# Reading the interface of a phosphoesterase minibinder

The surface this binder covers is built mostly from loops, where exposed backbone groups lie among aromatic rings and charged side chains. It belongs to a phosphoesterase from Peptostreptococcaceae, and the binder is a helical miniprotein of 80 residues. All structures and binding effects here are computed predictions, not measurements.

Target sequence: MKIGFVSDTHGDEESLERAVSFMKDYDAIIHTGDVLSYGYNSPCFLTEYIKTLSNIYFVRGNGDYFDGMTLMNKSIDDFEKIFTFGNLKIFATHGFVHSIEHYKQKASDAKCQILVYGHTHVKKMEKVGDLILLNPGSTSRPRDFIKSFAYLEDDILKLYDLETFEILDQMKVFY

Starting binder: MKKQIIKLAKRWAELLKKGDDLTDEEIAEIKELQDEIWYLGFGNDEIKNGNAMEIVAEGVDMAADGMPVSDAVDYIKEQL

Predicted structure:
Amino acid sequence: MKIGFVSDTHGDEESLERAVSFMKDYDAIIHTGDVLSYGYNSPCFLTEYIKTLSNIYFVRGNGDYFDGMTLMNKSIDDFEKIFTFGNLKIFATHGFVHSIEHYKQKASDAKCQILVYGHTHVKKMEKVGDLILLNPGSTSRPRDFIKSFAYLEDDILKLYDLETFEILDQMKVFY
Amino acid sequence: MKKQIIKLAKRWAELLKKGDDLTDEEIAEIKELQDEIWYLGFGNDEIKNGNAMEIVAEGVDMAADGMPVSDAVDYIKEQL
Repeated sequence: MKIGFVSDTHGDEESLERAVSFMKDYDAIIHTGDVLSYGYNSPCFLTEYIKTLSNIYFVRGNGDYFDGMTLMNKSIDDFEKIFTFGNLKIFATHGFVHSIEHYKQKASDAKCQILVYGHTHVKKMEKVGDLILLNPGSTSRPRDFIKSFAYLEDDILKLYDLETFEILDQMKVFY
Repeated sequence: MKKQIIKLAKRWAELLKKGDDLTDEEIAEIKELQDEIWYLGFGNDEIKNGNAMEIVAEGVDMAADGMPVSDAVDYIKEQL
């Protein structure tokens, strides 16, 4: 199972396309929100690009709005969602409505292997008990200086530098 | 338009400060606030940056992180 994780694209089509093109054979991509930040002009190149993609799924961030999601022909309007791929359960949220401790508890109660979030623009991959906390970072506006994304290939979850494709961190996922 | 955006931003900041105490109805209200702020800011010549939603979301996040709501609203007013 090949699952991509991206976040906080803020309207930058080129950065998202770069990550997606690397993940050529993906089964799914989860975008954890703040997809569009165009206040003035919509649709943009990013919305047209996203329309061409299959199996990309979204949770709603603090910078997102309903018409943007509709224009991309992607009808996910939830602040949080559990994605299930066989035995793999992923709790996805942008992470701005509730505390991270709230989401950790919800993900653990639901028996998820991964809690993926965004919002901070800071990449993170950390195991807490049986749960992996993943922030793929921002594809376009990192606060930790490195544009990034994450990619799970079978049982190895990797954080990638978006500009070099260097592996920044990796972890085995048991599911 | 600008006054209404600021009013909606204040309400959004008040809701986010509730954090884990938010009700399902209040969470749904946040979606409505986001959409209405987007519509009011879209193509609005009175908005300096033409990106009211991004400005409001940033300011409201400051309130969620501990800034008093009045100070976050003042930030938003200055940026719009």

Helix 2 of the binder runs along target Phe79 and the stretch from Arg60 to Phe66. The binder loop preceding it meets target His98, Ser99 and His102, while helix 4 reaches target Gly39, His119 and Arg141. Substitutions always refer to the binder, and the starting design is the first running best.

## Trial 1: G19S, W38F, A52G

Together, G19S, W38F and A52G seem to enhance predicted affinity. In the binder loop, Ser19 keeps the backbone hydrogen bond to target His98 and adds one to the backbone of Ser99. On helix 2, the smaller Phe38 still rests against target Tyr65 but leaves Gly39. Position 52 has no steady contact before or after. The new bond may help, though no substitution is isolated. All three carry forward.

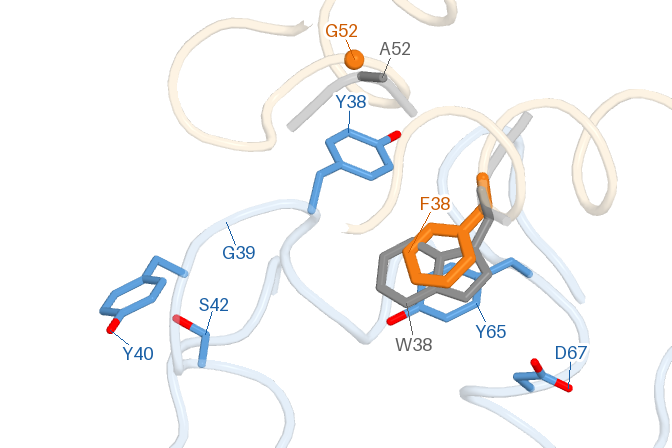
W38F and A52G near target Tyr38, Gly39 and Tyr65, with old side chains gray, new ones orange and target residues blue. Dashes in these pictures mark polar contacts in a single prediction; the text counts only contacts that most of the models share.

## Trial 2: A13N, N51D

A13N and N51D may render the binder less potent than the running best, the model predicts. Position 13 on helix 1 stays off the target, and position 51 on helix 4 still only grazes target Tyr38 and Gly39. The contacts do not explain the loss, although asparagine generally suits a helix less well than alanine. Neither is kept.

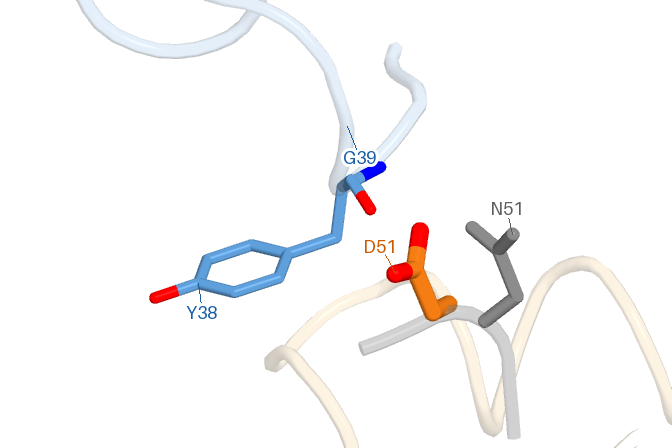
N51D beside target Tyr38 and Gly39.

## Trial 3: I27L, Q34H, F38M

Here's the takeaway for I27L, Q34H and F38M: predicted binding deteriorates sharply. On helix 2, Leu27 and Met38 preserve contact with target Phe79 and Tyr65, respectively. Binder His34 trades glutamine's bond to the target Gly61 backbone for one to Asp64, and nearby binder Lys31 loses its hold on target Arg60. A rigid ring may fit this loop poorly, but the blame could be shared. The running best stands.

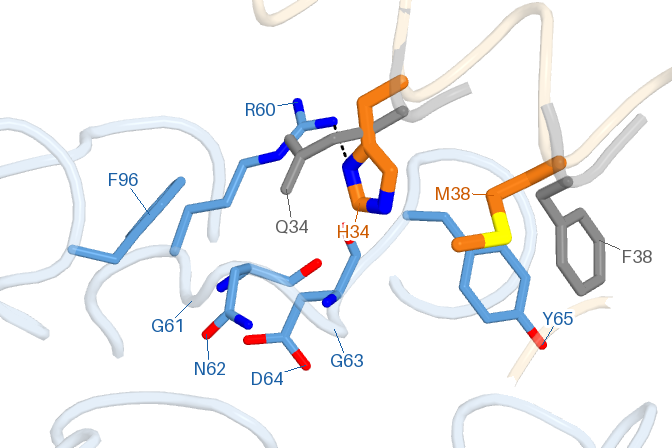
Q34H and F38M along the target stretch from Arg60 to Tyr65.

## Trial 4: L22R, E54V

L22R with E54V seems to diminish modeled affinity greatly. In the binder loop, Arg22 engages target Val97 where leucine lay against His98, and its neighbors Ser19 and Asp20 lose hydrogen bonds. On helix 4, Val54 still touches target Tyr38 but cannot keep glutamate's salt bridge to Arg141. Either disruption could matter, and both substitutions are dropped.

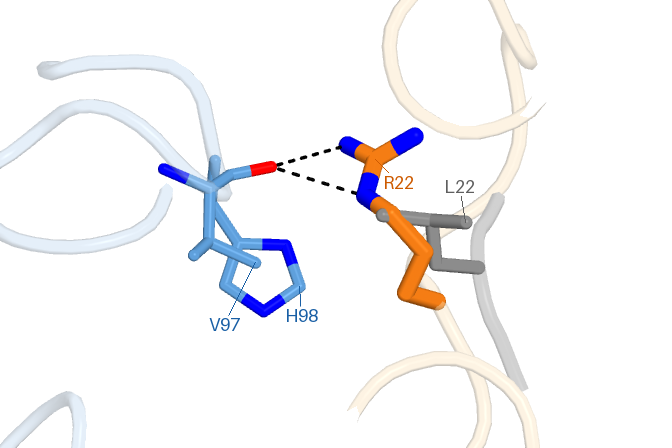
L22R next to target Val97 and His98.

## Trial 5: Q34H, A57N

Q34H and A57N are predicted to make the binder less potent than the running best. Binder Asn57 on helix 4 turns alanine's glancing contacts into packing against target Tyr38 and a hydrogen bond to Asn62. Binder His34 again loses the bond to target Gly61, and binder Trp12 again parts from target Asn62. The repetition casts suspicion on histidine without isolating it. Neither is retained.

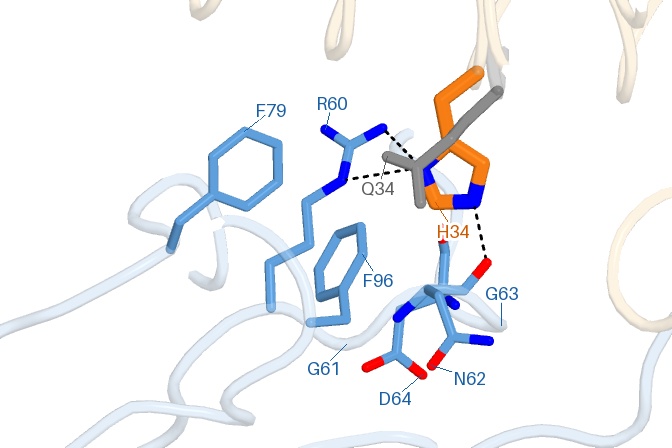
Q34H among target Arg60, Gly61, Asn62 and Asp64.

## Trial 6: Y39R, D61E

The takeaway for Y39R and D61E is that computed binding improves. Position 39 on helix 2 makes no steady contact in either form. On helix 4, Asp61 bonds to target Asn62, whereas the longer Glu61 lies against target His119 and hydrogen-bonds to it. Binder Phe38 also gains contact with target Tyr38 and Gly63, and binder Phe42 with target Tyr65. Longer reach and fuller aromatic packing are plausible reasons. Both substitutions join the running best.

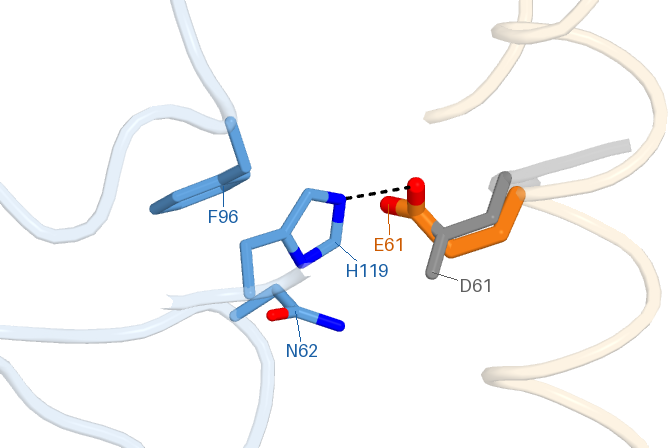
D61E with target Asn62, Phe96 and His119.

## Trial 7: S19A, Q34N

S19A and Q34N appear to lower predicted affinity. Binder Ala19 lacks serine's hydroxyl and loses the bond to the target Ser99 backbone. Binder Asn34 still bonds to target Arg60 and Asn62 but misses the backbone of Gly61 and Asp64, probably because it is a carbon shorter than glutamine. The pair is set aside.

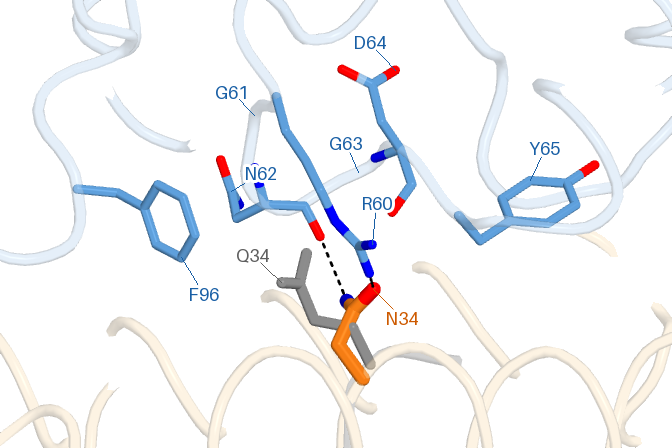
Q34N beside target Arg60, Gly61, Asn62 and Asp64.

## Trial 8: D20L, Q34A

In the model, D20L and Q34A leave the binder far less potent than the running best. Binder Asp20 bonds to both the backbone and side chain of target Ser99, which leucine merely brushes. Binder Ala34 gives up glutamine's whole network with target Arg60, Gly61, Asn62 and Asp64. Both sites appear to need polar partners, and neither substitution is kept.

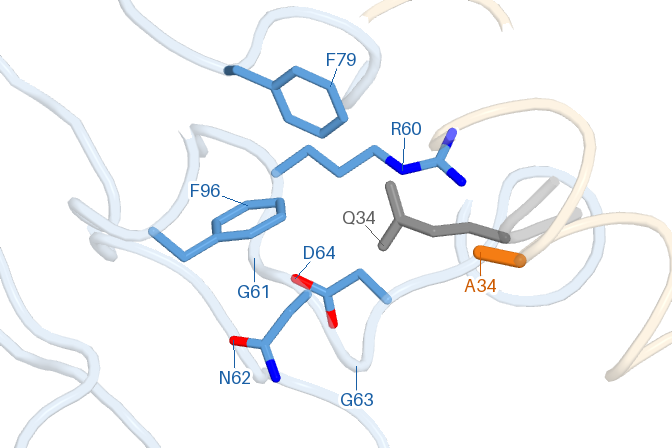
Q34A facing the target loop from Arg60 to Asp64.

## Trial 9: F38D, E54S

For F38D and E54S, the takeaway is that predicted binding deteriorates. Binder Asp38 still touches target Tyr65, but it loses Tyr38 and Gly63 and brings a negative charge close to target Asp67. Binder Ser54 forfeits the salt bridge to target Arg141. Thinner packing and less favorable electrostatics probably both contribute. The running best is unchanged.

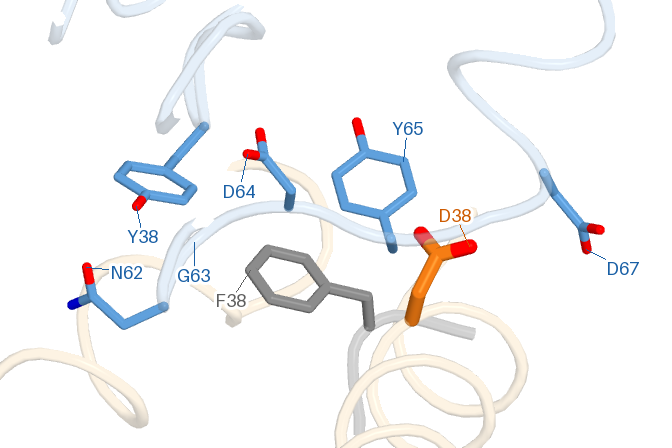
F38D near target Tyr38, Gly63, Tyr65 and Asp67.

## Trial 10: I27M, D35N, F42Y

I27M, D35N and F42Y, all on helix 2, seem to diminish computed affinity. Binder Met27 extends beyond target Phe79 to Val97 and His98. However, neutral Asn35 offers target Arg60 only a hydrogen bond in place of a salt bridge, and binder Tyr42 abandons target Tyr38, Gly39, Tyr40 and Tyr65 for Asn41. These losses may outweigh methionine's added reach. None carries forward.

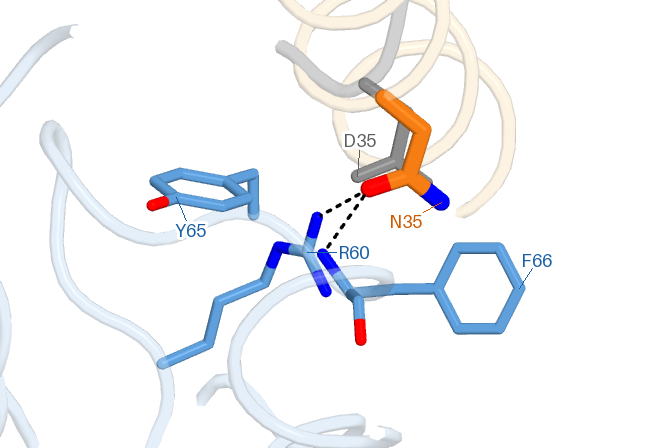
D35N with target Arg60, Tyr65 and Phe66.

## Trial 11: D35E, F38Y, R39E

D35E, F38Y and R39E are expected to render the binder less potent than the running best. Binder Glu35 keeps the salt bridge to target Arg60, and position 39 still has no steady partner. The binder's new tyrosine at 38 retains target Tyr65 but loses target Tyr38 and Gly63. Its hydroxyl may be awkward here, though the longer acid or the charge reversal could also cost something. All three are dropped.

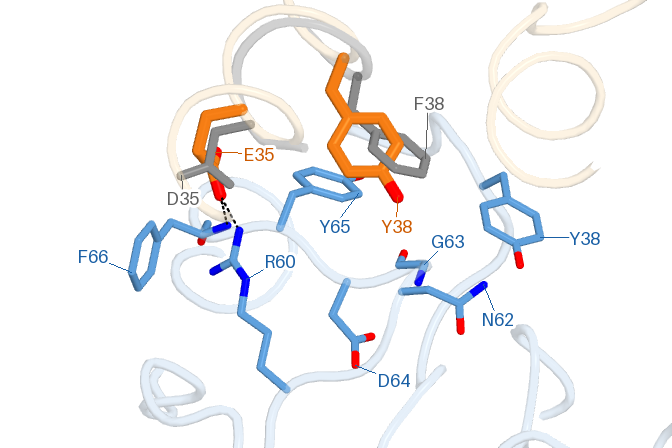
F38Y and D35E near target Tyr38, Arg60, Tyr65 and Phe66.

## Trial 12: K48L, E61I

Here's the takeaway for K48L and E61I: modeled binding holds about steady. Leu48 on helix 3 leans on target Tyr40 as lysine does. Binder Ile61 loses the hydrogen bond to target His119 but sits against both His119 and Asn62. Packing may therefore replace that bond, unless the two substitutions offset each other. The running best retains Lys48 and Glu61.

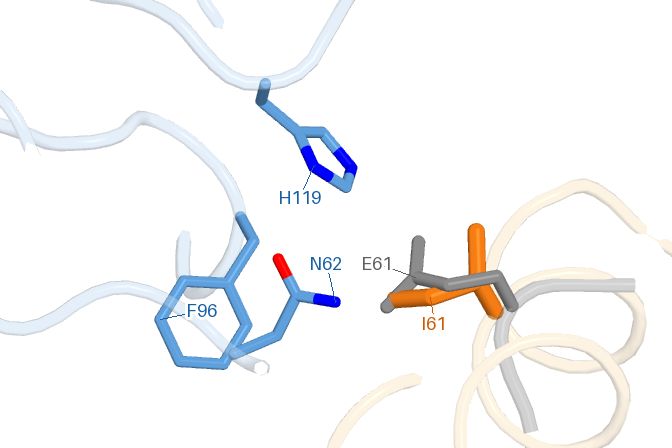
E61I beside target Asn62, Phe96 and His119.

## Trial 13: D20H, D35Y

D20H and D35Y seem to cut predicted affinity severely. Neither new side chain can be placed reliably, so no new contacts are available to explain the result. The binder does lose the aspartates that engage target Ser99 and Arg60, and bulky rings are presumably poor replacements. Both are discarded.

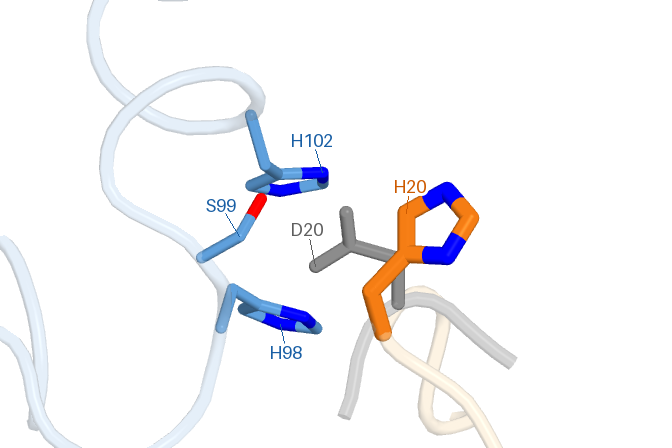
D20H with target His98, Ser99 and His102.

## Trial 14: F38L, K48R

By prediction, F38L and K48R may make the binder less potent than the running best. Binder Leu38 touches target Tyr65 but not Tyr38 or Gly63, and binder Arg48 only skims target Tyr40, against which lysine rests. Hydrophobicity alone may be insufficient at position 38, where a flat ring can span more surface. Neither is adopted.

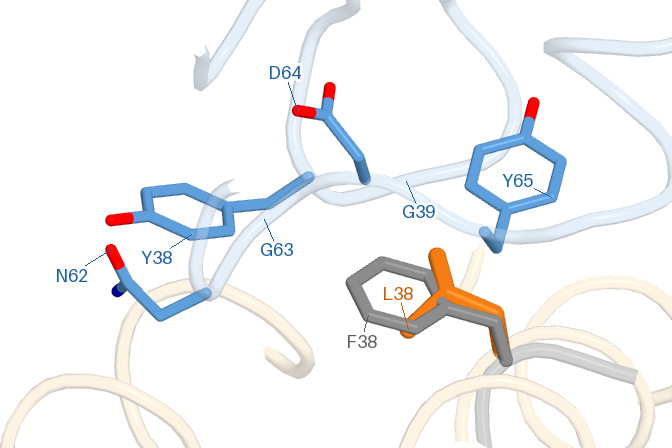
F38L among target Tyr38, Gly63 and Tyr65.

## Trial 15: D20E, K31S

The takeaway for D20E and K31S is a large deterioration in computed binding. Binder Glu20 keeps the bonds to target Ser99 and adds one to His102, but its neighbors Ser19 and Leu22 lose contacts, suggesting that the extra length displaces the loop. On helix 2, Ser31 loses lysine's salt bridge and hydrogen bond to target Asp77. Either could account for the drop, and the running best stands.

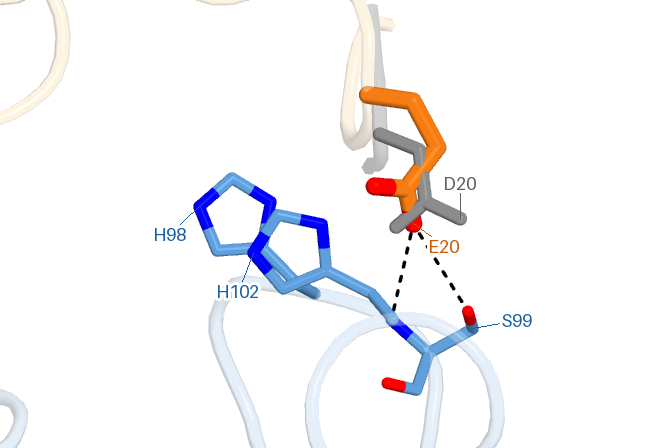
D20E next to target His98, Ser99 and His102.

## Trial 16: Q34L, D35S, F38I

Q34L, D35S and F38I appear to weaken modeled affinity greatly. Binder Leu34 touches target Phe79 but cannot make glutamine's hydrogen bonds. Binder Ser35 loses target Arg60 and Phe66, and binder Ile38 keeps only target Tyr65. The middle of helix 2 thus sheds polar and packing contacts together, a likely reason for the size of the loss. None is kept.

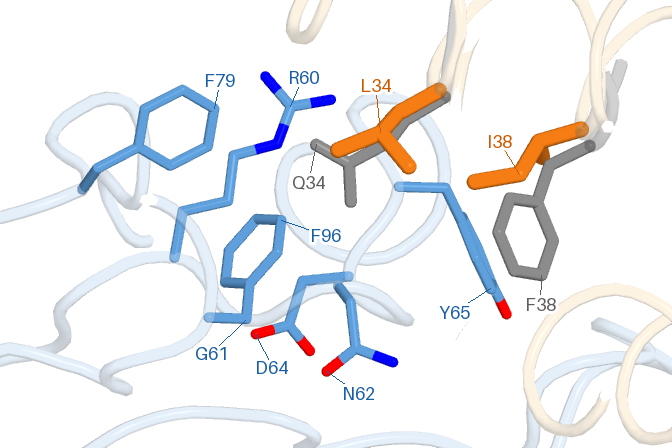
Q34L and F38I near target Arg60, Asn62, Tyr65 and Phe79.

## Trial 17: I27V, V60L

I27V and V60L may render the binder more potent than the running best, according to the model. The smaller Val27 preserves contact with target Phe79, while Leu60 on helix 4 just reaches target Asn62, where valine has no steady contact. Binder Trp12 gains target Phe96, and binder Glu61 bonds to target Asn62 but nears the like-charged target Asp34. Meanwhile, binder Lys31 and Gln34 lose some hydrogen bonds. These mixed changes do not clearly explain the gain. Both substitutions carry forward.

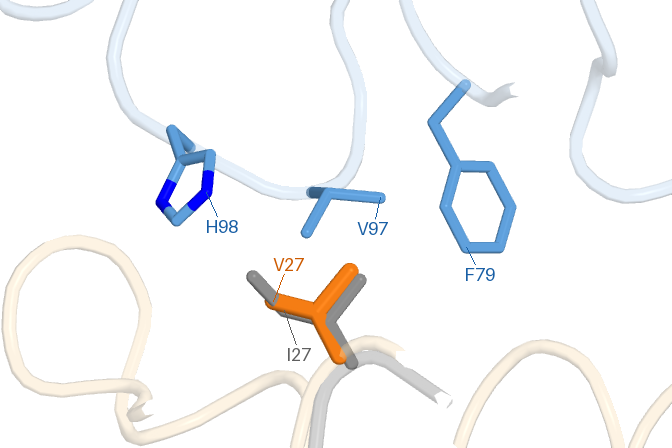
I27V with target Phe79, Val97 and His98.

## Trial 18: G50L, E54I

Here's the takeaway for G50L and E54I: predicted binding deteriorates. Binder loop position 50 has no steady contact as either residue. Binder Glu54 by now only touches target Tyr38, and Ile54 keeps that contact and adds Gly39. The contacts leave the loss unexplained, although the loop may need glycine's flexibility. Neither is retained.

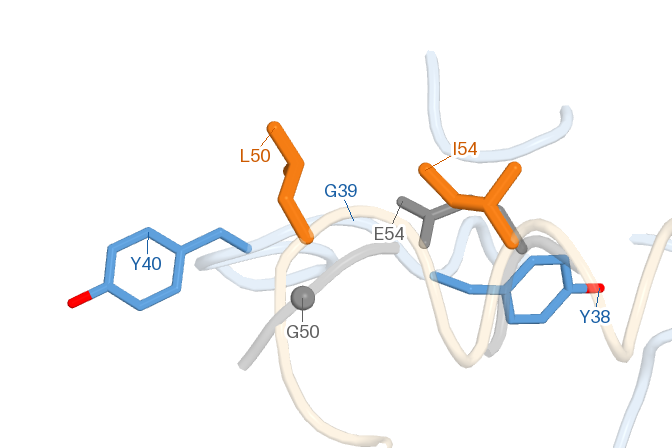
E54I and G50L near target Tyr38, Gly39 and Tyr40.

## What this target wants from a binder

The best design overall comes from trial 17 and is predicted to bind far better than the start, with a confidently modeled interface. It carries G19S, I27V, W38F, Y39R, A52G, V60L and D61E.

Final binder: MKKQIIKLAKRWAELLKKSDDLTDEEVAEIKELQDEIFRLGFGNDEIKNGNGMEIVAEGLEMAADGMPVSDAVDYIKEQL

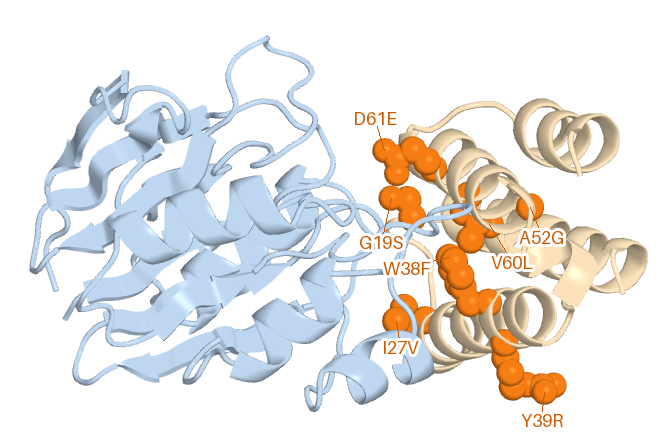
The final complex, with the target pale blue, the binder pale orange and side chains that differ from the start as orange spheres.

Because the substitutions come in groups, preferences at single positions are inferences. The predictions favor a polar center on binder helix 2: Lys31 toward target Asp77, Gln34 bonding to the target loop backbone at Gly61 and Asp64, and Asp35 pairing with target Arg60. Nonpolar side chains flank it, with binder Val27 and Ile30 against target Phe79, and binder Phe38 and Phe42 against target Tyr38 and Tyr65.

In the binder loop, they favor small polar Ser19, short acidic Asp20 and hydrophobic Leu22 around target His98 and Ser99. On helix 4, they favor keeping Glu54 beside target Tyr38. Position 61 appears more tolerant, and its glutamate ends up paired with target Arg143.

The predictions disfavor designs that replace binder Asp20 or Gln34 even with close relatives, remove the charge at 31 or 35, or exchange Phe38 for a side chain that reaches only target Tyr65. New contacts elsewhere do not rescue such designs in the models.